Target: phosphatidylglycerophosphatase, from Bacillota (possibly one domain of it): MGQADVQQMLDMLGSRGADPEAMARLVHDLQRPYIPDLTLEEARAHLHAVLAKREVQYAVITGVTLDRMAEAGRLDEPLGSIVREDPVLYGVDKGLALSIVNAYGSIGMSNFGFLVHERPAFFSAFRTGPERVHTFLDDLMAGLVAAACARIAHRAGDVAEGEAPS

Starting binder, a nanobody, numbered sequentially along the chain shown: QVQLQESGGGLVQAGGSLRLSCKASGIIVSENLMTWYRQAPGKERELVALIFIEGGTYTVDSVKGRFTISRDNVQNTVYLEMNNLKPEDTAVYYCNALDFKKRESYWGQGTQVTVSS

Modelled complex:
Amino acid sequence: MGQADVQQMLDMLGSRGADPEAMARLVHDLQRPYIPDLTLEEARAHLHAVLAKREVQYAVITGVTLDRMAEAGRLDEPLGSIVREDPVLYGVDKGLALSIVNAYGSIGMSNFGFLVHERPAFFSAFRTGPERVHTFLDDLMAGLVAAACARIAHRAGDVAEGEAPS
Amino acid sequence: QVQLQESGGGLVQAGGSLRLSCKASGIIVSENLMTWYRQAPGKERELVALIFIEGGTYTVDSVKGRFTISRDNVQNTVYLEMNNLKPEDTAVYYCNALDFKKRESYWGQGTQVTVSS
């Protein structure tokens, strides 16, 4: 998967109501206290770099596809009903999002843990359009934002201290 | 030491307007992500609107076009202008400041908005 694959991921997220530009603005806001000179363009580039990783693309494709197929009634039961209803004990969506942040170490995990605490109120504001099955989408958005923030933090530390590349 | 004080709530008839204020101290509203939430009786607290540090705003679909979040950096205050109010807007409204670096979220005590039919 090359550069066209990043655009495909952006289009896939957008088709489900997840606004990639809103996610970039959130990454920018969350990282500004650490890096006052961070530009929105830089924050967007880091979010896109996260989406360029093959394992991240697989997670996005998997979660979006599961939401879409459950919504369409095309998943075998009982999985279809579980995804549509998102019962309290269903944690597979968070597990999938953790596969995104796992590539970014303890900073990514800490970012994700904090953002998931705010998830119901936070990421629902970035979805637009009609009500849909979003069992995986909101956790994927949290994972992508957490990972992009961690990527920014690692590269800022490398540049500021002259440390070896990660 | 961070304090958020909401004001401007009250009783209003459907179709009416209110302006909520959130006065902040110990934190600078132009340097932190600021959010309005609401909680109706027996329901979970839900996000209503937020303002990004650079000034862009978001509102949830249920209030889009009716509610506007803004801030006054001189007064260190965040506002929620609420127009064309509906009975389903009845809730306690809370101001929130998110300090991602400290992993902290600060809340005001809330202000009651009651919309009568």

The structures and binding effects described here are all computed, not measured; they are plausible, but they remain predictions.

## Step 1: Leu33, Glu54 and Tyr58

What happens when Leu33→Phe in CDR1 is combined with Glu54→Thr and Tyr58→Trp in CDR2? The trio scores below the starting design, which remains the running best. Phe33 still packs against the target's Phe122 and adds Leu26. Thr54 gives up a contact with His28 for hydrogen bonds to Asp29. Trp58 hydrogen-bonds to the backbone of Ala125 but no longer touches Phe126, which Tyr58 did. Elsewhere, Tyr37 and Leu47 lose Ala121, and Leu50 loses Phe126. Perhaps the larger aromatic side chains disturb the greasy packing around them, but the three substitutions can't be separated.

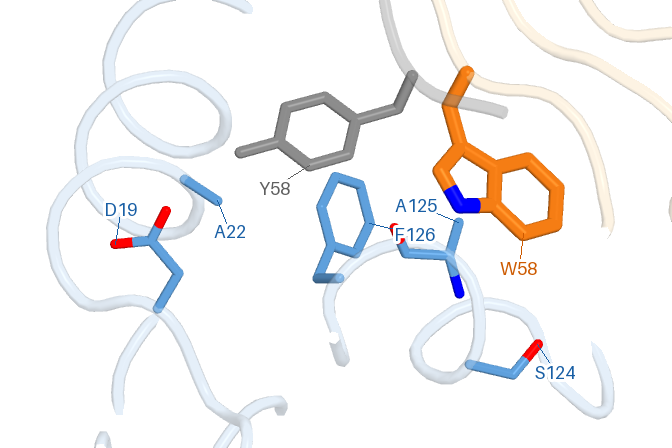
Close-up of Tyr58→Trp, with the old side chain gray, the new one orange and the target's Asp19, Ala22, Ser124, Ala125 and Phe126 blue. Here and below, any dashes link polar atoms that lie close in one sampled model; the text follows the consensus of the predictions, so the two can differ.

## Step 2: Leu33, Phe52 and Arg103

Can the interface take Leu33→Val, Phe52→Tyr in CDR2 and Arg103→Trp in CDR3 all at once? This set is predicted to diminish binding by a large margin, so the starting design is kept. The model does not settle on a reliable placement for the variant, so there are no new contacts to read. What is at stake is clearer from the old ones: Leu33 packs on Phe122, Phe52 on Arg25, Asp29 and Phe126, and Arg103 hydrogen-bonds to Ser110 and Asn111 while lying against Phe114. Trp lacks arginine's charge and most of its hydrogen-bonding capacity, which may matter here, though any of the three could be to blame.

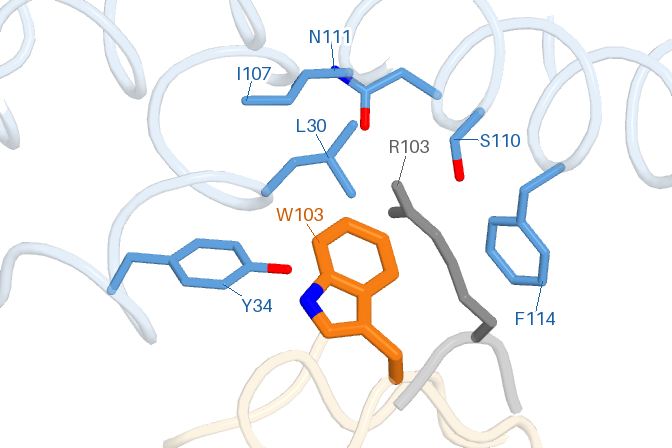
Arg103→Trp laid onto the earlier design's pose, near the target's Leu30, Tyr34, Ile107, Ser110, Asn111 and Phe114.

## Step 3: Ile53

Does a small polar side chain do better than a greasy one at the tip of CDR2, as in Ile53→Thr? The modelled interaction is essentially unchanged, and the running best stays as it was. Ile53 packs on the target's Asp29 and hydrogen-bonds to it through its own backbone. Thr53 keeps both contacts and adds side-chain hydrogen bonds to Asp29 and Arg32. The likely reading is that this new polarity is offset by the loss of greasy surface.

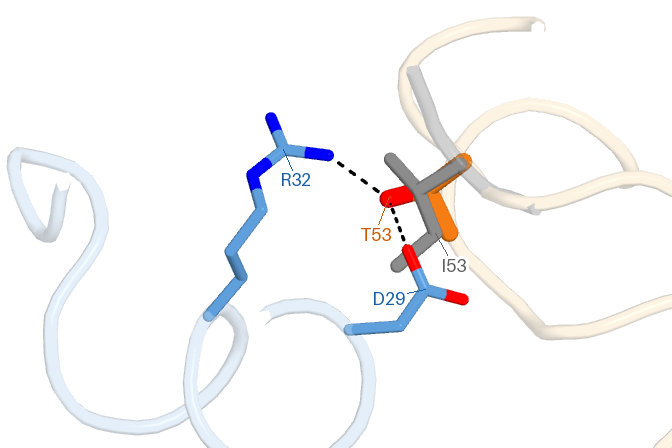
Close-up of Ile53→Thr beside the target's Asp29 and Arg32.

## Step 4: Phe100, Arg103 and Ser105

How does CDR3 fare with Phe100→Leu, Arg103→Gln and Ser105→Pro together? It comes out behind in the prediction, and the substitutions are not carried forward. Leu100 holds all of Phe100's partners (Leu30, Asn111, Phe114 and Leu115) and adds Cys149. Pro105 packs on Phe114, where Ser105 had only grazed Glu118. Gln103, however, keeps Phe114 but loses both hydrogen bonds, to Ser110 and Asn111. Those lost polar links are a reasonable suspect, since glutamine is shorter than arginine and uncharged, but the step doesn't isolate them. Tyr37 also loses Ala121, and Val60 loses Ala125.

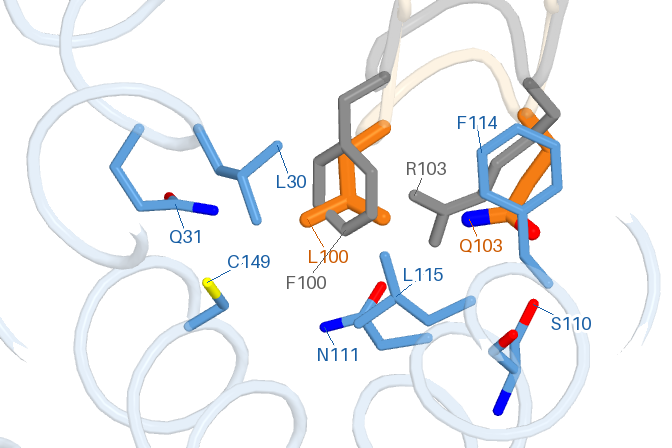
Close-up of Phe100→Leu and Arg103→Gln, with the target's Leu30, Gln31, Ser110, Asn111, Phe114, Leu115 and Cys149.

## Step 5: Phe52, Phe100 and Arg103

What if two aromatic residues and the arginine change together, as Phe52→Gln, Phe100→Pro and Arg103→Gln? The result is far inferior by the score, and the starting design again remains the running best. As in step 2, the model offers no trustworthy placement. The substitutions remove two large greasy side chains: Phe52, which packs on Arg25, Asp29 and Phe126, and Phe100, which sits among Leu30, Asn111, Phe114 and Leu115. Losing that much aromatic surface probably hurts, but the share owed to each substitution is unknown.

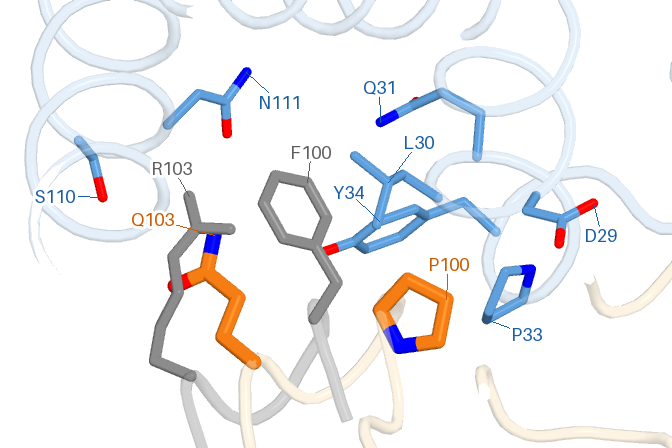
Phe100→Pro and Arg103→Gln laid onto the earlier design's pose, near the target's Asp29, Leu30, Gln31, Pro33, Tyr34, Ser110 and Asn111.

## Step 6: Ile53 again

Would a longer greasy side chain suit the CDR2 tip, as in Ile53→Met? This one scores above the starting design and becomes the running best. Met53 keeps the backbone hydrogen bond to Asp29 and the packing against it, and also reaches Pro33 on the target. Because the substitution is made alone, the predicted gain belongs to it. The extra nonpolar contact with Pro33 is the likeliest reason, and it appears to outweigh the loss of Ala121 by Tyr37 and Leu47.

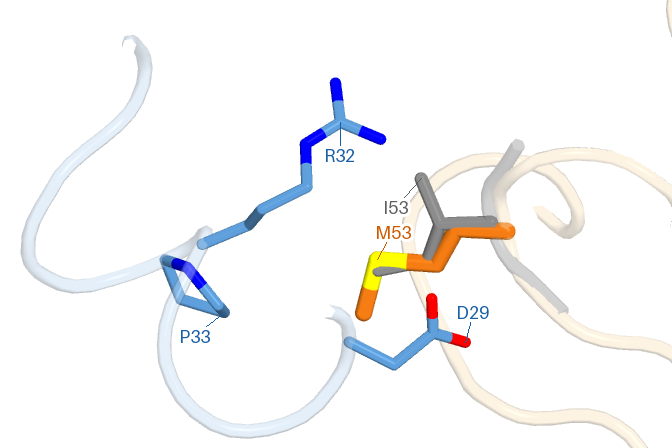
Close-up of Ile53→Met beside the target's Asp29, Arg32 and Pro33.

## Step 7: Gly56 and Tyr58

With Met53 in place, what do Gly56→Ser and Tyr58→Asn do to CDR2? The pair is predicted to boost binding by a large margin, and both substitutions carry forward. Gly56 had no steady contact, and Ser56 only brushes Arg25. Tyr58 was packing on Ala22, while Asn58 hydrogen-bonds to the backbone of Ala125. Arg103 also gains packing on Ser110. That hydrogen bond cannot be the whole story, because Trp58 made one too in step 1 within a losing set. A smaller side chain may simply fit better here, though Ser56 could also contribute.

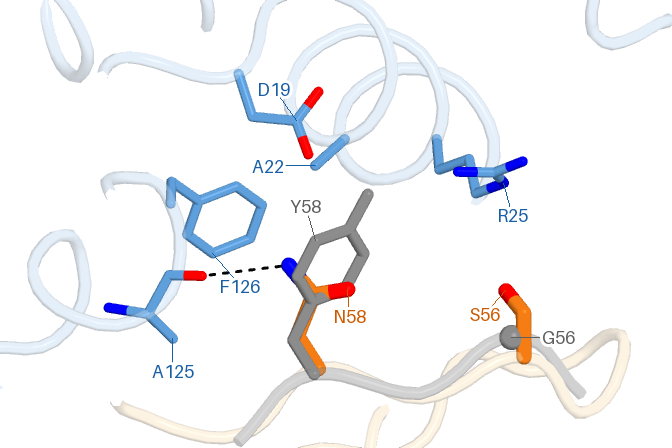
Close-up of Tyr58→Asn and Gly56→Ser, with the target's Asp19, Ala22, Arg25, Ala125 and Phe126.

## Step 8: Leu33 and Leu98

Can two leucines be reshaped together, as Leu33→Ile in CDR1 and Leu98→Pro in CDR3? The score barely moves, so the running best is kept. Ile33 packs on Asp29 instead of Phe122, while Pro98 holds the same two partners as Leu98, Phe114 and Arg119. Around them, Phe52 gains Ala22 and Phe100 gains Cys149, but Met53 loses Pro33 and Asp61 loses Thr128. All the new side chains are still nonpolar, and the gains and losses seem to cancel out.

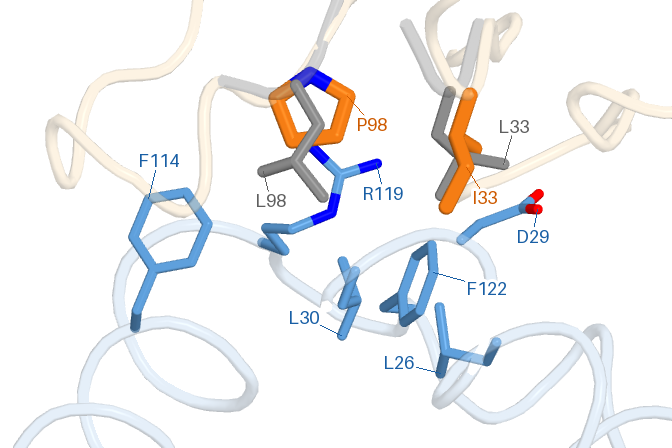
Close-up of Leu98→Pro and Leu33→Ile, with the target's Leu26, Asp29, Leu30, Phe114, Arg119 and Phe122.

## Step 9: Leu33 alone

Could a side chain that both packs and hydrogen-bonds improve position 33, as in Leu33→His? The modelled interaction gets weaker, and Leu33 stays. On paper the contacts look richer: His33 keeps Phe122 and adds a hydrogen bond to Asp29. Leu50 trades Phe122 for Ala125, and Phe52 picks up Ala22. A plausible explanation is that a polar ring is less at ease than leucine against the greasy Phe122, a cost that the new hydrogen bond doesn't repay.

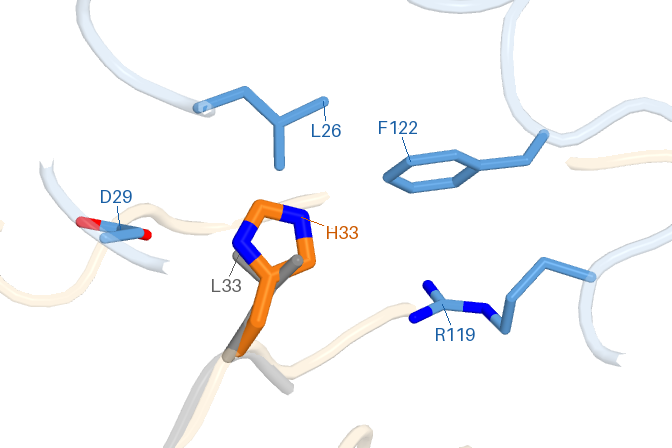
Close-up of Leu33→His, with the target's Leu26, Asp29, Arg119 and Phe122.

## Step 10: Leu98 alone

Does Leu98→Met, a swap of one greasy side chain for a more flexible one, change anything by itself? By the score the two designs are level, and the running best is left alone. Met98 packs on Phe114 and Arg119, just as Leu98 does, and the only other change is that Leu50 gains Ala125. With size and polarity so similar, a near-tie is unsurprising.

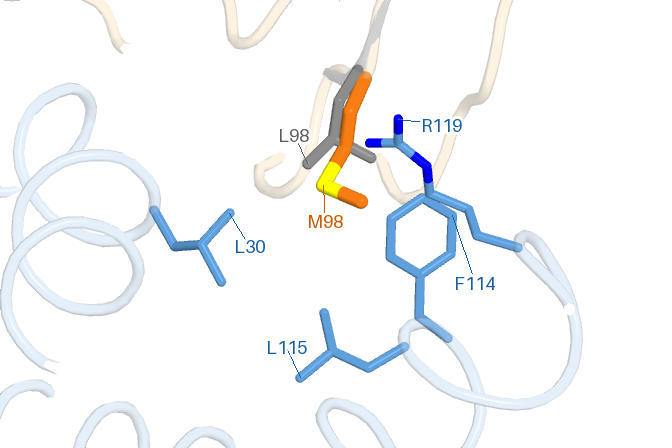
Close-up of Leu98→Met, with the target's Leu30, Phe114, Leu115 and Arg119.

## Step 11: Met53, Glu54 and Arg103

What follows from Met53→Ile, Glu54→Asp and Arg103→Pro in one design? It comes out far behind in the prediction, and none of the three is kept. Ile53 holds on to Asp29 but exchanges Pro33 for Arg32. Asp54 skims Arg25, Asp29 and Arg32, where Glu54 touched only Arg25, and lightly. Pro103 retains Phe114 but drops the hydrogen bonds to Ser110 and Asn111 and the packing on both. Proline cannot replace arginine's charged, hydrogen-bonding side chain, which may explain much of the fall, though the other two substitutions may share in it.

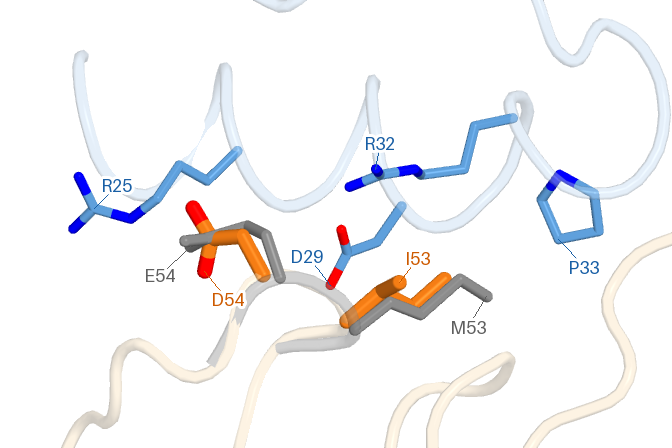
Close-up of Met53→Ile and Glu54→Asp, with the target's Arg25, Asp29, Arg32 and Pro33.

## Step 12: Met53 alone

Since position 53 sits beside an acidic residue, does a positive charge help, as in Met53→Arg? The prediction shows no real change, and Met53 stays. Arg53 keeps the backbone hydrogen bond and the packing on Asp29 and Pro33. It also adds a salt bridge to Asp29 and a side-chain hydrogen bond to that residue's backbone, while Asn58 gains a hydrogen bond to Arg25. More contacts do not mean a better score here, perhaps because a charged side chain gives up favorable contact with water when it binds.

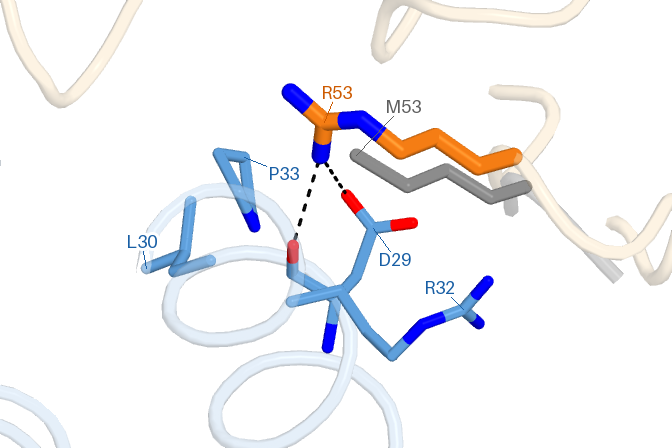
Close-up of Met53→Arg, with the target's Asp29, Leu30, Arg32 and Pro33.

## Step 13: Asn96 and Asp99

Can CDR3 exchange polar residues for greasy ones, as Asn96→Ile and Asp99→Phe? The double change is inferior by the score and is dropped. Asn96 hydrogen-bonds to the target's Arg119, whereas Ile96 merely grazes it, since its side chain has no polar group to offer. Position 99 has no steady contact either before or after. The lost hydrogen bond may contribute, but an effect of Phe99 on the binder itself can't be excluded.

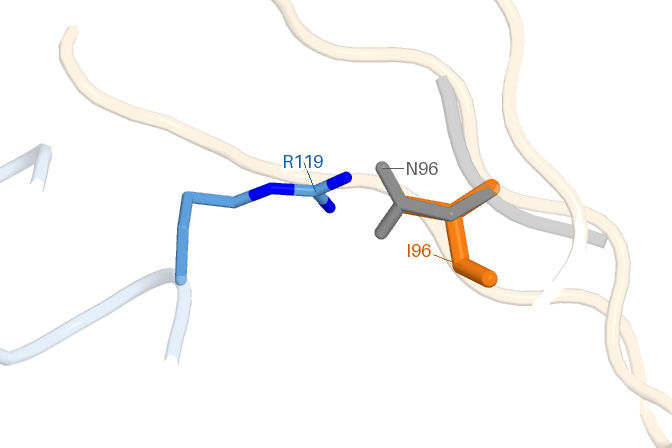
Close-up of Asn96→Ile beside the target's Arg119.

## Step 14: Lys101

Is the long, charged side chain at position 101 of CDR3 needed, or will Lys101→Ser do? The two are predicted to bind about equally well, and Lys101 is retained. Both residues pack on the target's Tyr34, and no other contact changes. The lysine's length and charge seem to earn little at this spot.

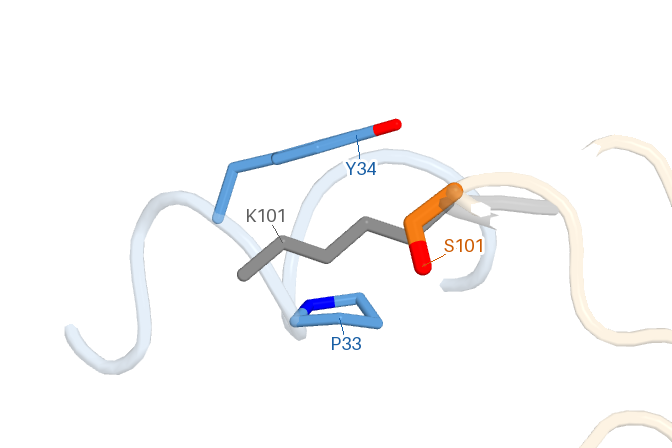
Close-up of Lys101→Ser beside the target's Pro33 and Tyr34.

## Step 15: Asn32, Asn58 and Leu98

What does a greasier set bring: Asn32→Val in CDR1, Asn58→Ile in CDR2 and Leu98→Met in CDR3? It comes out ahead in the prediction, and all three carry forward. Val32, like Asn32, has no steady contact. Ile58 gives up the hydrogen bond to Ala125's backbone and packs on Ala125 and Phe126 instead. Met98 keeps Phe114 and Arg119 and adds Phe122. Glu54 gains a backbone hydrogen bond to Asp29, and Ser105 gains Phe114, while Val60 loses Ala125 and Asn96 loses its hydrogen bond to Arg119. Added nonpolar packing is the likely source of the gain. Leu98→Met alone made no difference in step 10, so the benefit probably depends on the other two or on the combination.

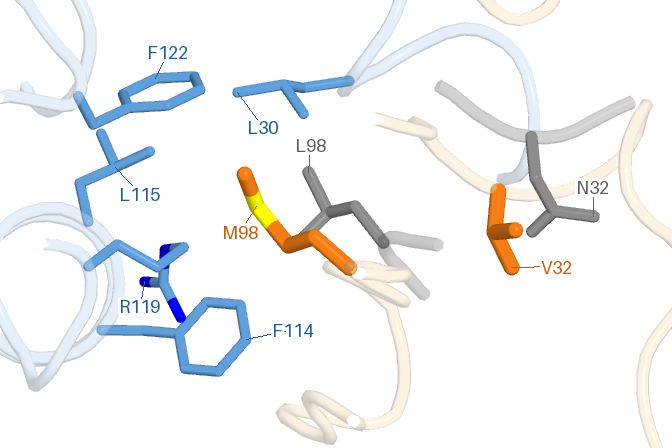
Close-up of Leu98→Met and Asn32→Val, with the target's Leu30, Phe114, Leu115, Arg119 and Phe122.

## Step 16: Phe100 alone

How does a charged side chain fare in place of CDR3's central aromatic, as in Phe100→Lys? It is predicted to diminish binding, and Phe100 stays. Lys100 still packs on Leu30 and Phe114, adds Cys149, and hydrogen-bonds to Gln31 and Asn111, but it no longer packs on Leu115. Arg103 suffers as well, losing its hydrogen bond to Asn111 and its packing on Asn111 and Phe114. A charged chain is probably a poor replacement for a broad greasy ring in this mostly nonpolar pocket.

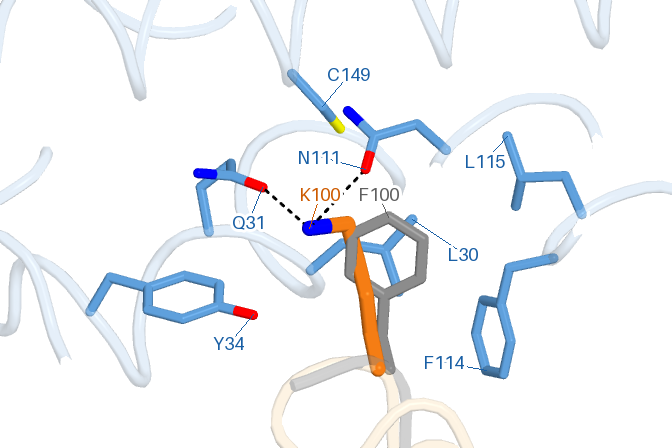
Close-up of Phe100→Lys, with the target's Leu30, Gln31, Tyr34, Asn111, Phe114, Leu115 and Cys149.

## Where the steps lead

The overall best is the design from step 15, which is predicted to be far better than the start. It carries Asn32→Val, Ile53→Met, Gly56→Ser, Tyr58→Ile and Leu98→Met.

Final binder: QVQLQESGGGLVQAGGSLRLSCKASGIIVSEVLMTWYRQAPGKERELVALIFMEGSTITVDSVKGRFTISRDNVQNTVYLEMNNLKPEDTAVYYCNAMDFKKRESYWGQGTQVTVSS

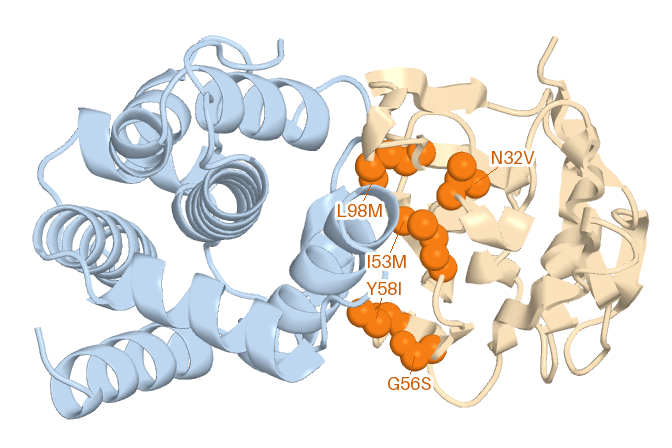
The whole final complex, target pale blue and binder pale orange, with the side chains that differ from the start shown as orange spheres.

## What this target wants from a binder

The predictions favor a greasy core with a few well-placed polar contacts around it. In CDR3, position 100 wants a large aromatic: Phe100 fills the space among Leu30, Asn111, Phe114 and Leu115, and lysine alone is predicted to be worse. Leucine and proline also lose there, though only in company. Arg103 is worth keeping for its hydrogen bonds to Ser110 and Asn111. Every design that replaces it scores lower, but always with other substitutions present.

In CDR2, position 53 favors methionine, which reaches Pro33 while its backbone holds Asp29. Arginine merely equals it, so extra charge is not an obvious improvement. Position 58 seems to prefer a side chain smaller than tyrosine or tryptophan. Asparagine and then isoleucine appear in designs that move ahead, each with partners. Phe52 and Glu54 are best left alone, since sets that change them fall behind, though neither is tested singly.

Position 33 favors a nonpolar side chain of leucine's size, facing Phe122, and histidine costs predicted binding. Position 98 accepts leucine, methionine or, alongside Ile33, proline. Position 101 is tolerant.

What to avoid, then, is polarity or charge in place of the greasy core, bulk at position 58, and the loss of Arg103. Nor should contacts simply be counted: His33 and Arg53 both add polar links to Asp29, and neither is predicted to improve binding.